# Mutating a minibinder against a DUF5643 domain-containing protein

The target is a DUF5643 domain-containing protein from Bacillales.

Target sequence: MRFTVEKIKLTPITTNITTQMVLTDNSKFTLSPLAMSVGVDMFDDQGNKLNLINGNGWNATDGSVQTMDLRYHPFEAVPKTITLKPYVRLYEENQMGVYQLDENNEPKIQYIPELEVTLPIN

Starting binder sequence: GILIEVYIYTKSLEIQYKKERDGKESFGVDVFDIKGKTKEEIEEIIKEVVEEESKDEDEVEVIVFNYN

Predicted complex (target, then binder):
Amino acid sequence: MRFTVEKIKLTPITTNITTQMVLTDNSKFTLSPLAMSVGVDMFDDQGNKLNLINGNGWNATDGSVQTMDLRYHPFEAVPKTITLKPYVRLYEENQMGVYQLDENNEPKIQYIPELEVTLPIN
Amino acid sequence: GILIEVYIYTKSLEIQYKKERDGKESFGVDVFDIKGKTKEEIEEIIKEVVEEESKDEDEVEVIVFNYN
Repeated sequence: MRFTVEKIKLTPITTNITTQMVLTDNSKFTLSPLAMSVGVDMFDDQGNKLNLINGNGWNATDGSVQTMDLRYHPFEAVPKTITLKPYVRLYEENQMGVYQLDENNEPKIQYIPELEVTLPIN
Repeated sequence: GILIEVYIYTKSLEIQYKKERDGKESFGVDVFDIKGKTKEEIEEIIKEVVEEESKDEDEVEVIVFNYN
């Protein structure tokens, strides 16, 4: 599995990225048809998380590539670096389409550390 | 057609959707902070998003997951 950042744009009202997730021959995972089951969390250089506002994307017909345009809330101050952490959501085994929840009733996520990307912003 | 999945969590509302036309597949997500919002306010957000995302679709399926 490969994760690439094609574009990043910081504005006063949003931080925007364009990404691709590519399944390799050694990866048989089917990407979820829904964006939030395969997503990206964004962090500044101090570890603060920017929350997602919305996103759009498309899958290649064979499911090998997922392209996403993601919009996050803006940084309060321009960070030195941005770290992007791709993740998957975990499903309940006996309930189709139902996410596992943590102790705060939020979806459990699993980061994919080998795909993590840190970008300099200056 | 469009499949819309609405996830209502304690502090957030997440609306995911998948559109399929002519063998092409696209998807989207909208996330809302709902801390302190009433049930009626949350339902209005859902209604507006569902109407906007489904307006050009010939088939619409909506599934709601309420975790509250």

All structures and binding effects described here are computational predictions, not measurements.

## Candidate 1: K18L and S26H

The predicted outcome for K18L with S26H is no change in affinity. On binder strand 2, L18 rests against target P33, which the lysine only grazes. On strand 3, H26 likewise makes fuller contact with target W58. Elsewhere, binder Y9 loses target L101, and binder F65 and Y67 lose target V98, so gains and losses may cancel. The starting design remains the baseline.

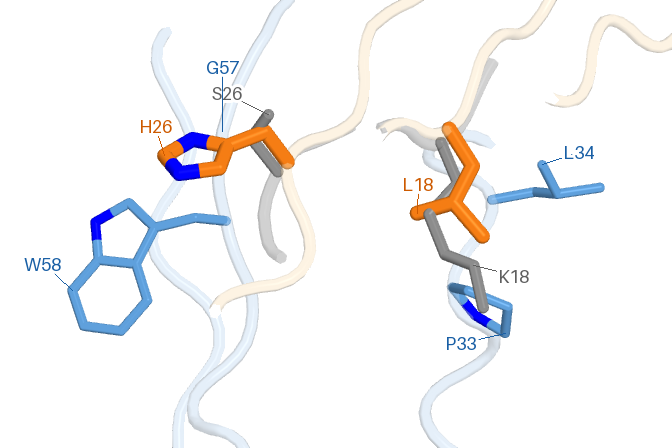
K18L and S26H near target P33, L34, G57 and W58, with old side chains in gray, new ones in orange and target residues in blue. Only one of the repeated predictions is pictured each time, with dashes for its possible hydrogen bonds; the discussion ignores those that don't recur across predictions.

## Candidate 2: F27V and V29F

The F27V/V29F variant seems, in the model, to bind more strongly than the baseline. The mutations move an aromatic ring along strand 3, keeping the backbone hydrogen bonds to target G57 and G55. At position 27, valine gives up target W58 and Q66. At position 29, where valine meets only target M36 and G55, phenylalanine also reaches A35, L52, N54, M68 and L70.

This largely hydrophobic patch probably buries a ring better, although neither mutation is tested alone. Both carry forward into the new baseline.

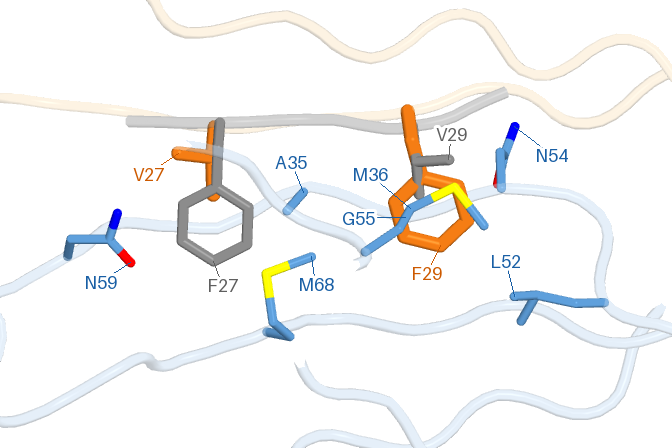
F27V and V29F beside target A35, M36, L52, G55 and M68.

## Candidate 3: K11H and V27Y

With K11H and V27Y in place, predicted binding is weaker than for the baseline. Binder Y27 leaves the valine's nonpolar partners, target A35 and M68, for L31, N56, W58 and Q66, and hydrogen-bonds to Q66. In a binder loop, H11 adds a backbone hydrogen bond to target E106, while binder Y7 loses target Y99. The new polar contacts may not repay the lost packing, but the two mutations cannot be judged separately. Neither is kept.

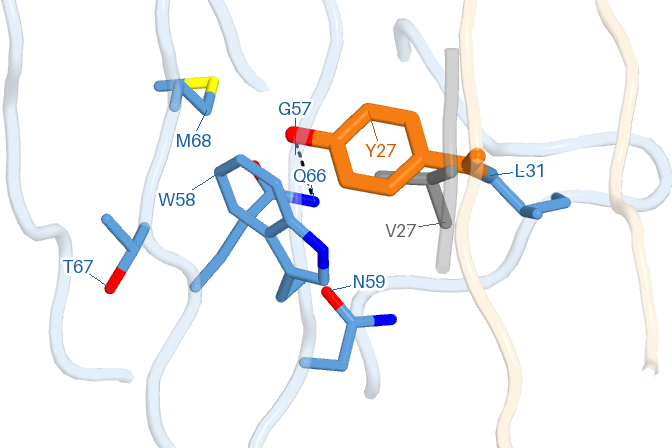
V27Y among target L31, G57, W58, Q66 and M68.

## Candidate 4: E25R

Predicted affinity for the E25R variant goes down. On strand 3, the glutamate hydrogen-bonds to target N59 through both backbone and side chain. Arginine keeps only the backbone bond and reaches instead to target P33 and the backbone of T61. Binder Q16 also loses its hydrogen bond to the backbone of target M36, suggesting that the longer, positive side chain unsettles other contacts. E25 stays.

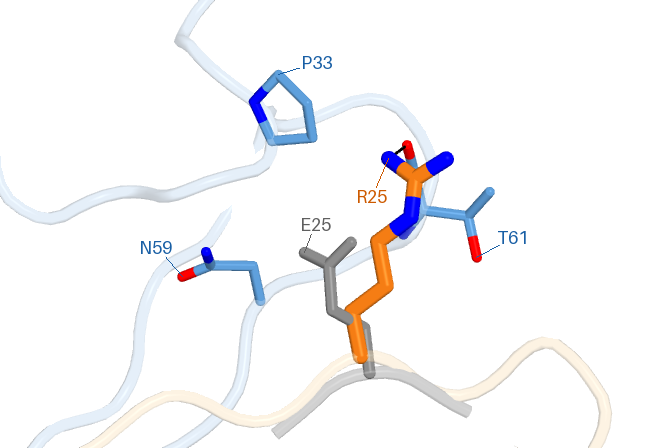
E25R with target P33, N59 and T61.

## Candidate 5: K47E

The computed effect of K47E is neutral for binding. Position 47 lies on the binder's helix, where neither residue makes lasting contact with the target, so the charge reversal probably goes unfelt. The hydrogen bond from binder T10 to target N105 disappears at no evident cost. The baseline is unchanged.

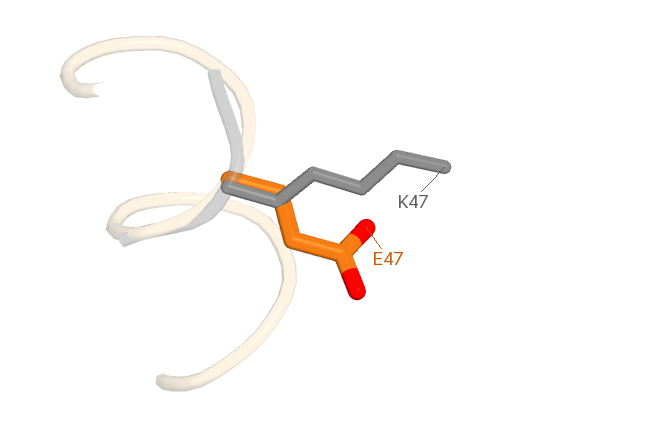
K47E, with no target residue near enough to be drawn.

## Candidate 6: S26I and F29Y

Next come S26I and F29Y, and the predicted call is reduced binding. Binder I26 finds no stable partner where serine brushes target G57 and W58. The binder shifts: Y29 loses target A35, L52, N54 and L70, and its backbone pairs with target G57 instead of G55.

Tyrosine's hydroxyl, which bonds to the backbone of target T67, may be too polar for the site phenylalanine occupies, though S26I could also contribute. Both are dropped.

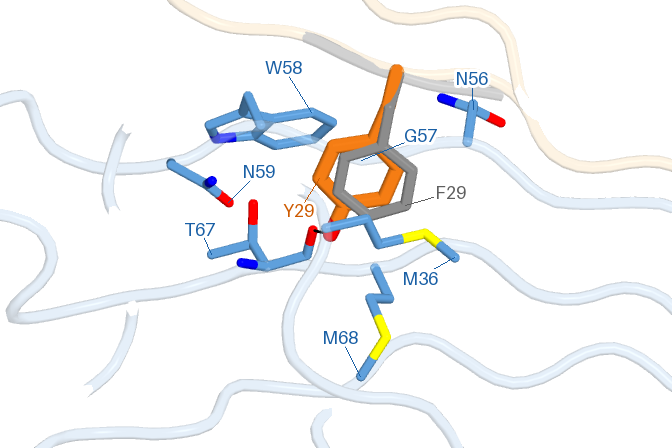
F29Y near target M36, G57, W58, T67 and M68, with the old binder laid onto the new pose.

## Candidate 7: Y67M

For Y67M, the predicted outcome is unchanged affinity. In the binder's C-terminal loop, methionine lies against target V98 and L101 as tyrosine does, and keeps the backbone hydrogen bond to target N105. A flexible nonpolar chain apparently serves as well as the ring. The baseline retains Y67.

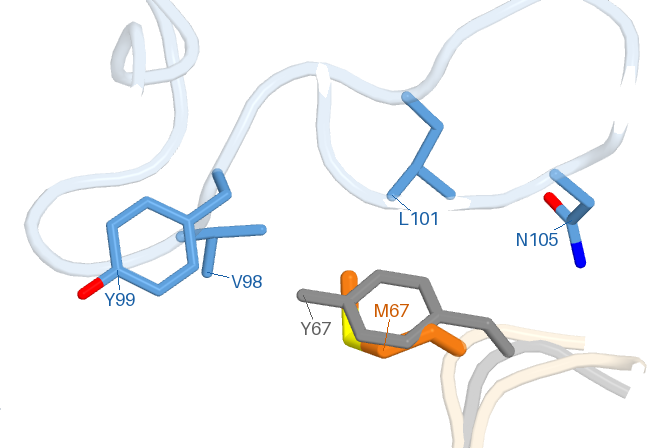
Y67M alongside target V98, Y99, L101 and N105.

## Candidate 8: E14F and K18R

The E14F/K18R variant appears in the prediction to bind far less strongly than the baseline. On strand 2, E14 forms a salt bridge with target R89 and leans on target M36. Phenylalanine does neither, merely skimming R89, and binder F29 loses M36 too. Binder R18 touches target P33 just as lysine does. The missing charge pair is the likelier cause, but this candidate does not isolate it. The baseline stands.

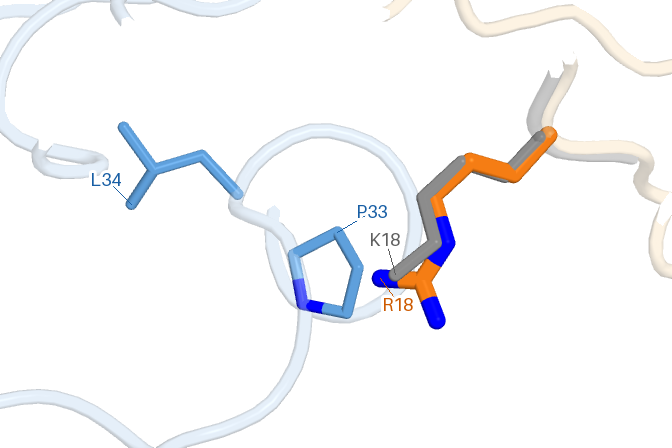
K18R next to target P33 and L34.

## Candidate 9: Y7F

With Y7F in place, modelled binding is about the same as for the baseline. Either ring on strand 1 sits against target Y99, so the hydroxyl seems dispensable. An added contact between binder V31 and target M36 brings no clear benefit. Y7 stays.

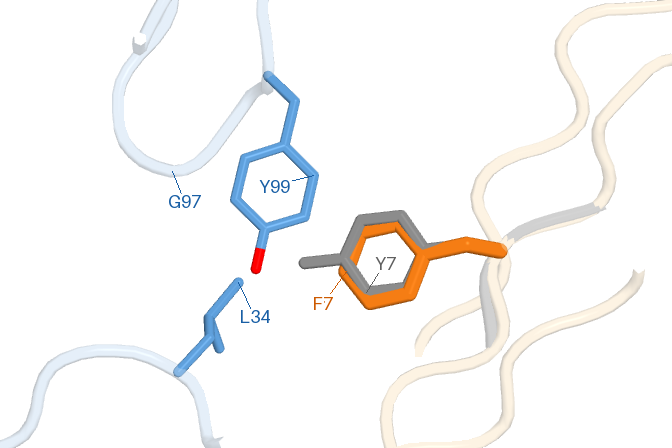
Y7F with target L34, G97 and Y99.

## Candidate 10: T10Y and E14I

Predicted affinity for the T10Y/E14I variant falls. Binder loop position 10 trades a hydrogen bond to target N105 for a backbone bond to target E106. Isoleucine at 14 loses both the contact with target M36 and the salt bridge to target R89. A nonpolar residue again leaves that arginine without its partner, a plausible cost, although T10Y may share the blame. Neither carries forward.

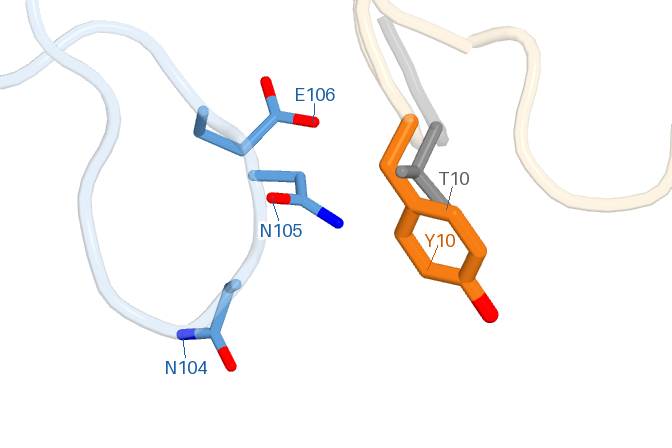
T10Y beside target N104, N105 and E106.

## Candidate 11: Y9V and G28Y

For Y9V with G28Y, the predicted call is greatly reduced binding. The smaller loop residue V9 keeps target P107 but exchanges L101 for E106. On strand 3, G28 lightly touches target A35, G55 and N56, whereas Y28 lies against target W58.

The binder shifts, breaking the links from its Q16 to target M36 and its E25 to target N59. There may be too little room for a ring at 28, or the loop may need its tyrosine. Both mutations are discarded.

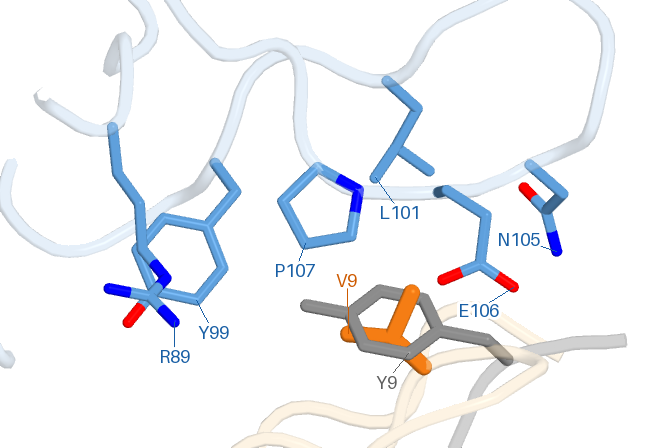
Y9V among target Y99, L101, E106 and P107.

## Candidate 12: D30Y

The computed effect of D30Y is favorable for binding. On strand 3, aspartate hydrogen-bonds to target N54, while tyrosine lays its side chain against the same residue. Binder V31 picks up target M36, and binder Y67 lets go of target V98. The ring probably covers more surface and avoids the cost of stripping water from a charge. D30Y joins F27V and V29F in the baseline.

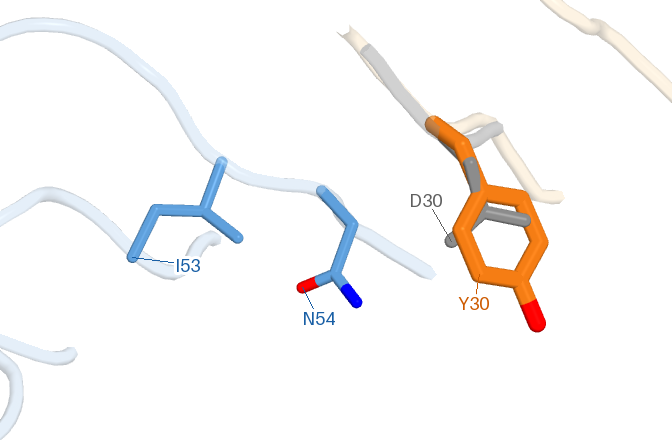
D30Y next to target I53 and N54.

## Candidate 13: E14D

The predicted outcome for E14D is a loss of affinity. Aspartate retains both the salt bridge to target R89 and the contact with target M36, so its own contacts do not explain the result. Elsewhere, binder V31 loses M36 while other packing is gained. A side chain shorter by one methylene may form the bridge with poorer geometry. E14 stays.

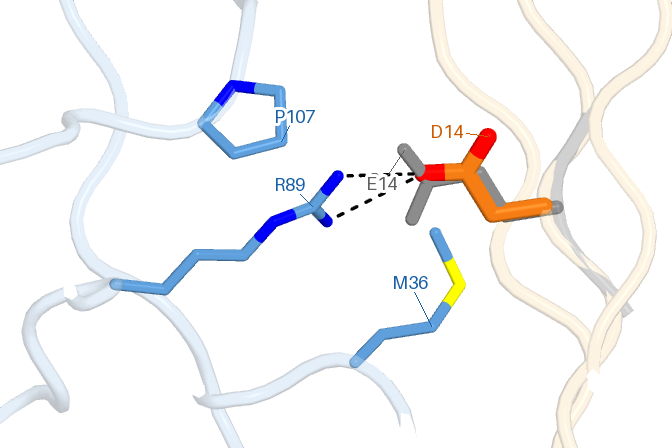
E14D with target M36, R89 and P107.

## Candidate 14: V31H and Y67W

The modelled V31H/Y67W variant seems to bind less strongly than the baseline. On strand 3, H31 keeps the backbone pairing with target I53 but loses valine's hydrophobic contacts with target M36 and L52. Binder W67 has no settled partner, giving up target L101 and N105. Histidine may be too polar for its site, tryptophan too bulky, or both. Neither is kept.

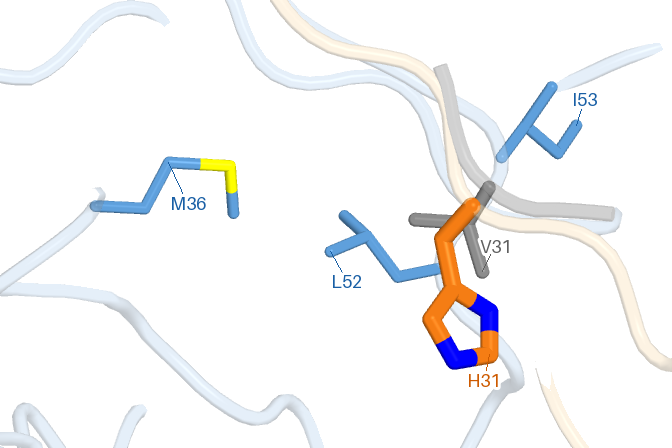
V31H facing target M36, L52 and I53.

## Candidate 15: S26L and V31T

With S26L and V31T in place, binding is expected to be weaker than for the baseline. Binder L26, like serine, only brushes target W58. Binder T31 loses target L52 and pairs its backbone with target G55 instead of I53, which suggests the strand slips by two residues. In this shifted pose, binder E14 and Q16 no longer rest on target M36. Either mutation could drive the move, and the baseline stands.

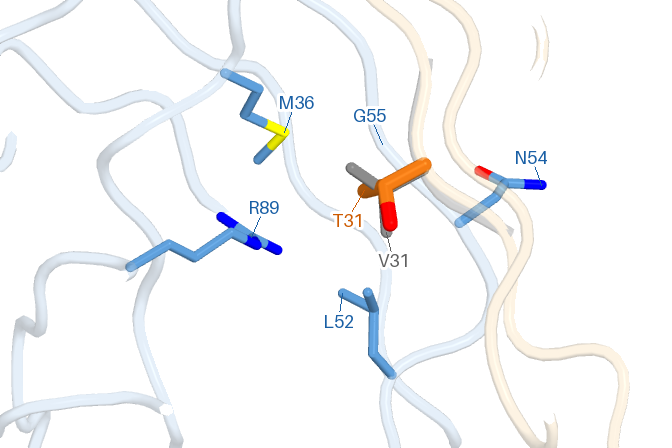
V31T near target M36, L52, N54 and G55, with the old binder overlaid on the new pose.

## Candidate 16: F29H

Next is F29H, which is predicted to reduce binding. Histidine keeps target M36 and M68 but leaves A35, L52, N54 and L70. As the pose shifts, its backbone moves from target G55 to G57, and binder V27 loses its own bond to G57. The slip resembles that seen with S26I/F29Y, now from a single mutation, supporting the idea that this patch prefers a nonpolar ring. F29 stays.

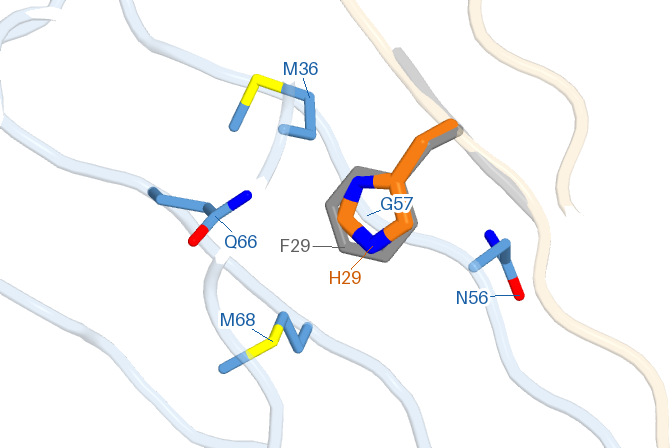
F29H near target M36, G57, Q66 and M68, with the old binder superimposed on the new pose.

## Candidate 17: V31T

The computed effect of V31T alone is unfavorable for binding. Threonine keeps the strand pairing and adds hydrogen bonds to the backbone of target L52 and I53, yet loses valine's packing against target M36 and L52. The two residues are similar in size, so replacing a methyl with a hydroxyl is the likely cost. The predicted loss needs neither S26L nor a shifted pose. V31 stays.

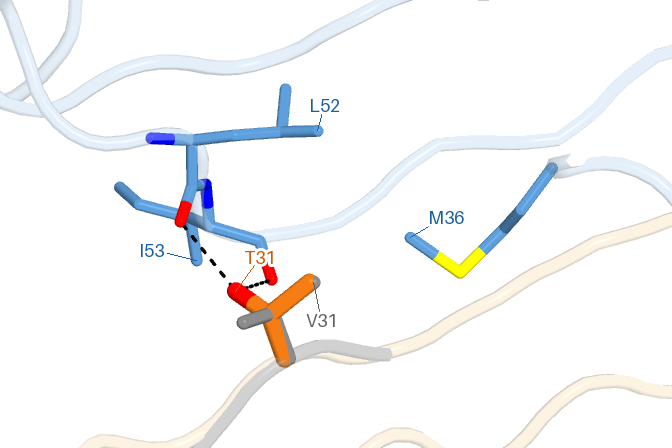
V31T beside target M36, L52 and I53.

## Candidate 18: E14F

For E14F alone, the predicted call is reduced binding. The ring touches target M36 but cannot form the salt bridge to target R89. Binder F29 also loses target A35, and binder V31 loses target M36. The drop is smaller than with E14F/K18R, but the baselines differ, so the gap cannot be assigned to K18R. E14 stays.

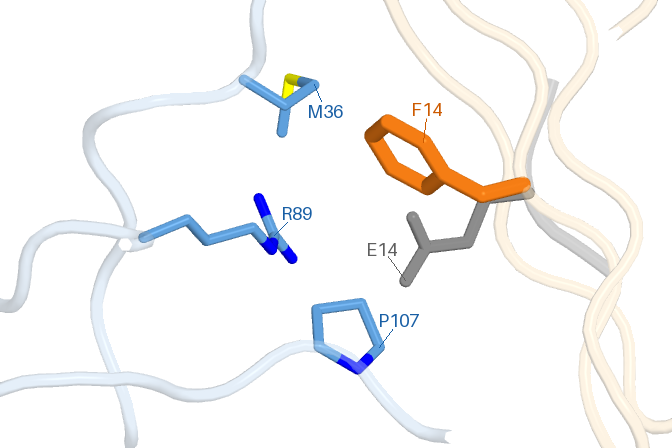
E14F among target M36, R89 and P107.

## The resulting design

The best design carries F27V, V29F and D30Y, and is predicted to bind far more strongly than the start, with a confidently modelled interface.

Final binder sequence: GILIEVYIYTKSLEIQYKKERDGKESVGFYVFDIKGKTKEEIEEIIKEVVEEESKDEDEVEVIVFNYN

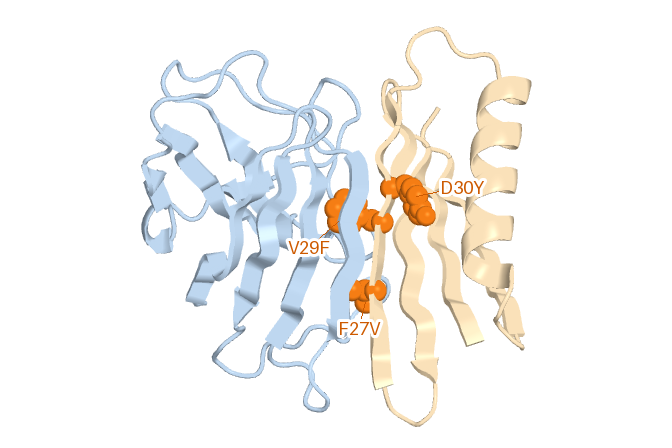
The whole final complex, with the target in pale blue, the binder in pale orange and the side chains changed by F27V, V29F and D30Y as orange spheres.

## What this target wants from a binder

The predictions favor a binder strand that pairs with an exposed target strand, with the backbones of binder positions 27, 29 and 31 bonded to target G57, G55 and I53. Along it, they favor phenylalanine at 29, combined with a small valine at 27, to cover target A35, M36, L52, M68 and L70. Tyrosine at 30 covers target N54, and a nonpolar valine at 31 meets target M36 and L52.

Around this core, the predictions favor glutamate at binder 14 for target R89, where even aspartate falls short, and glutamate over arginine at binder 25 for target N59. Binder Q16 contacts target M36, and binder Y9 contacts target L101 and P107, though neither is tested alone. Phenylalanine at binder 7, methionine at 67 and a charge reversal at 47 are tolerated without predicted gain.

The predictions disfavor polar side chains at binder 29 or 31 and nonpolar ones at 14. Tyrosine at binder 27 or 28 and tryptophan at 67 are suspect, but appear only in paired mutations. Every candidate that shifts the pose is predicted to bind more weakly, despite the new contacts it makes.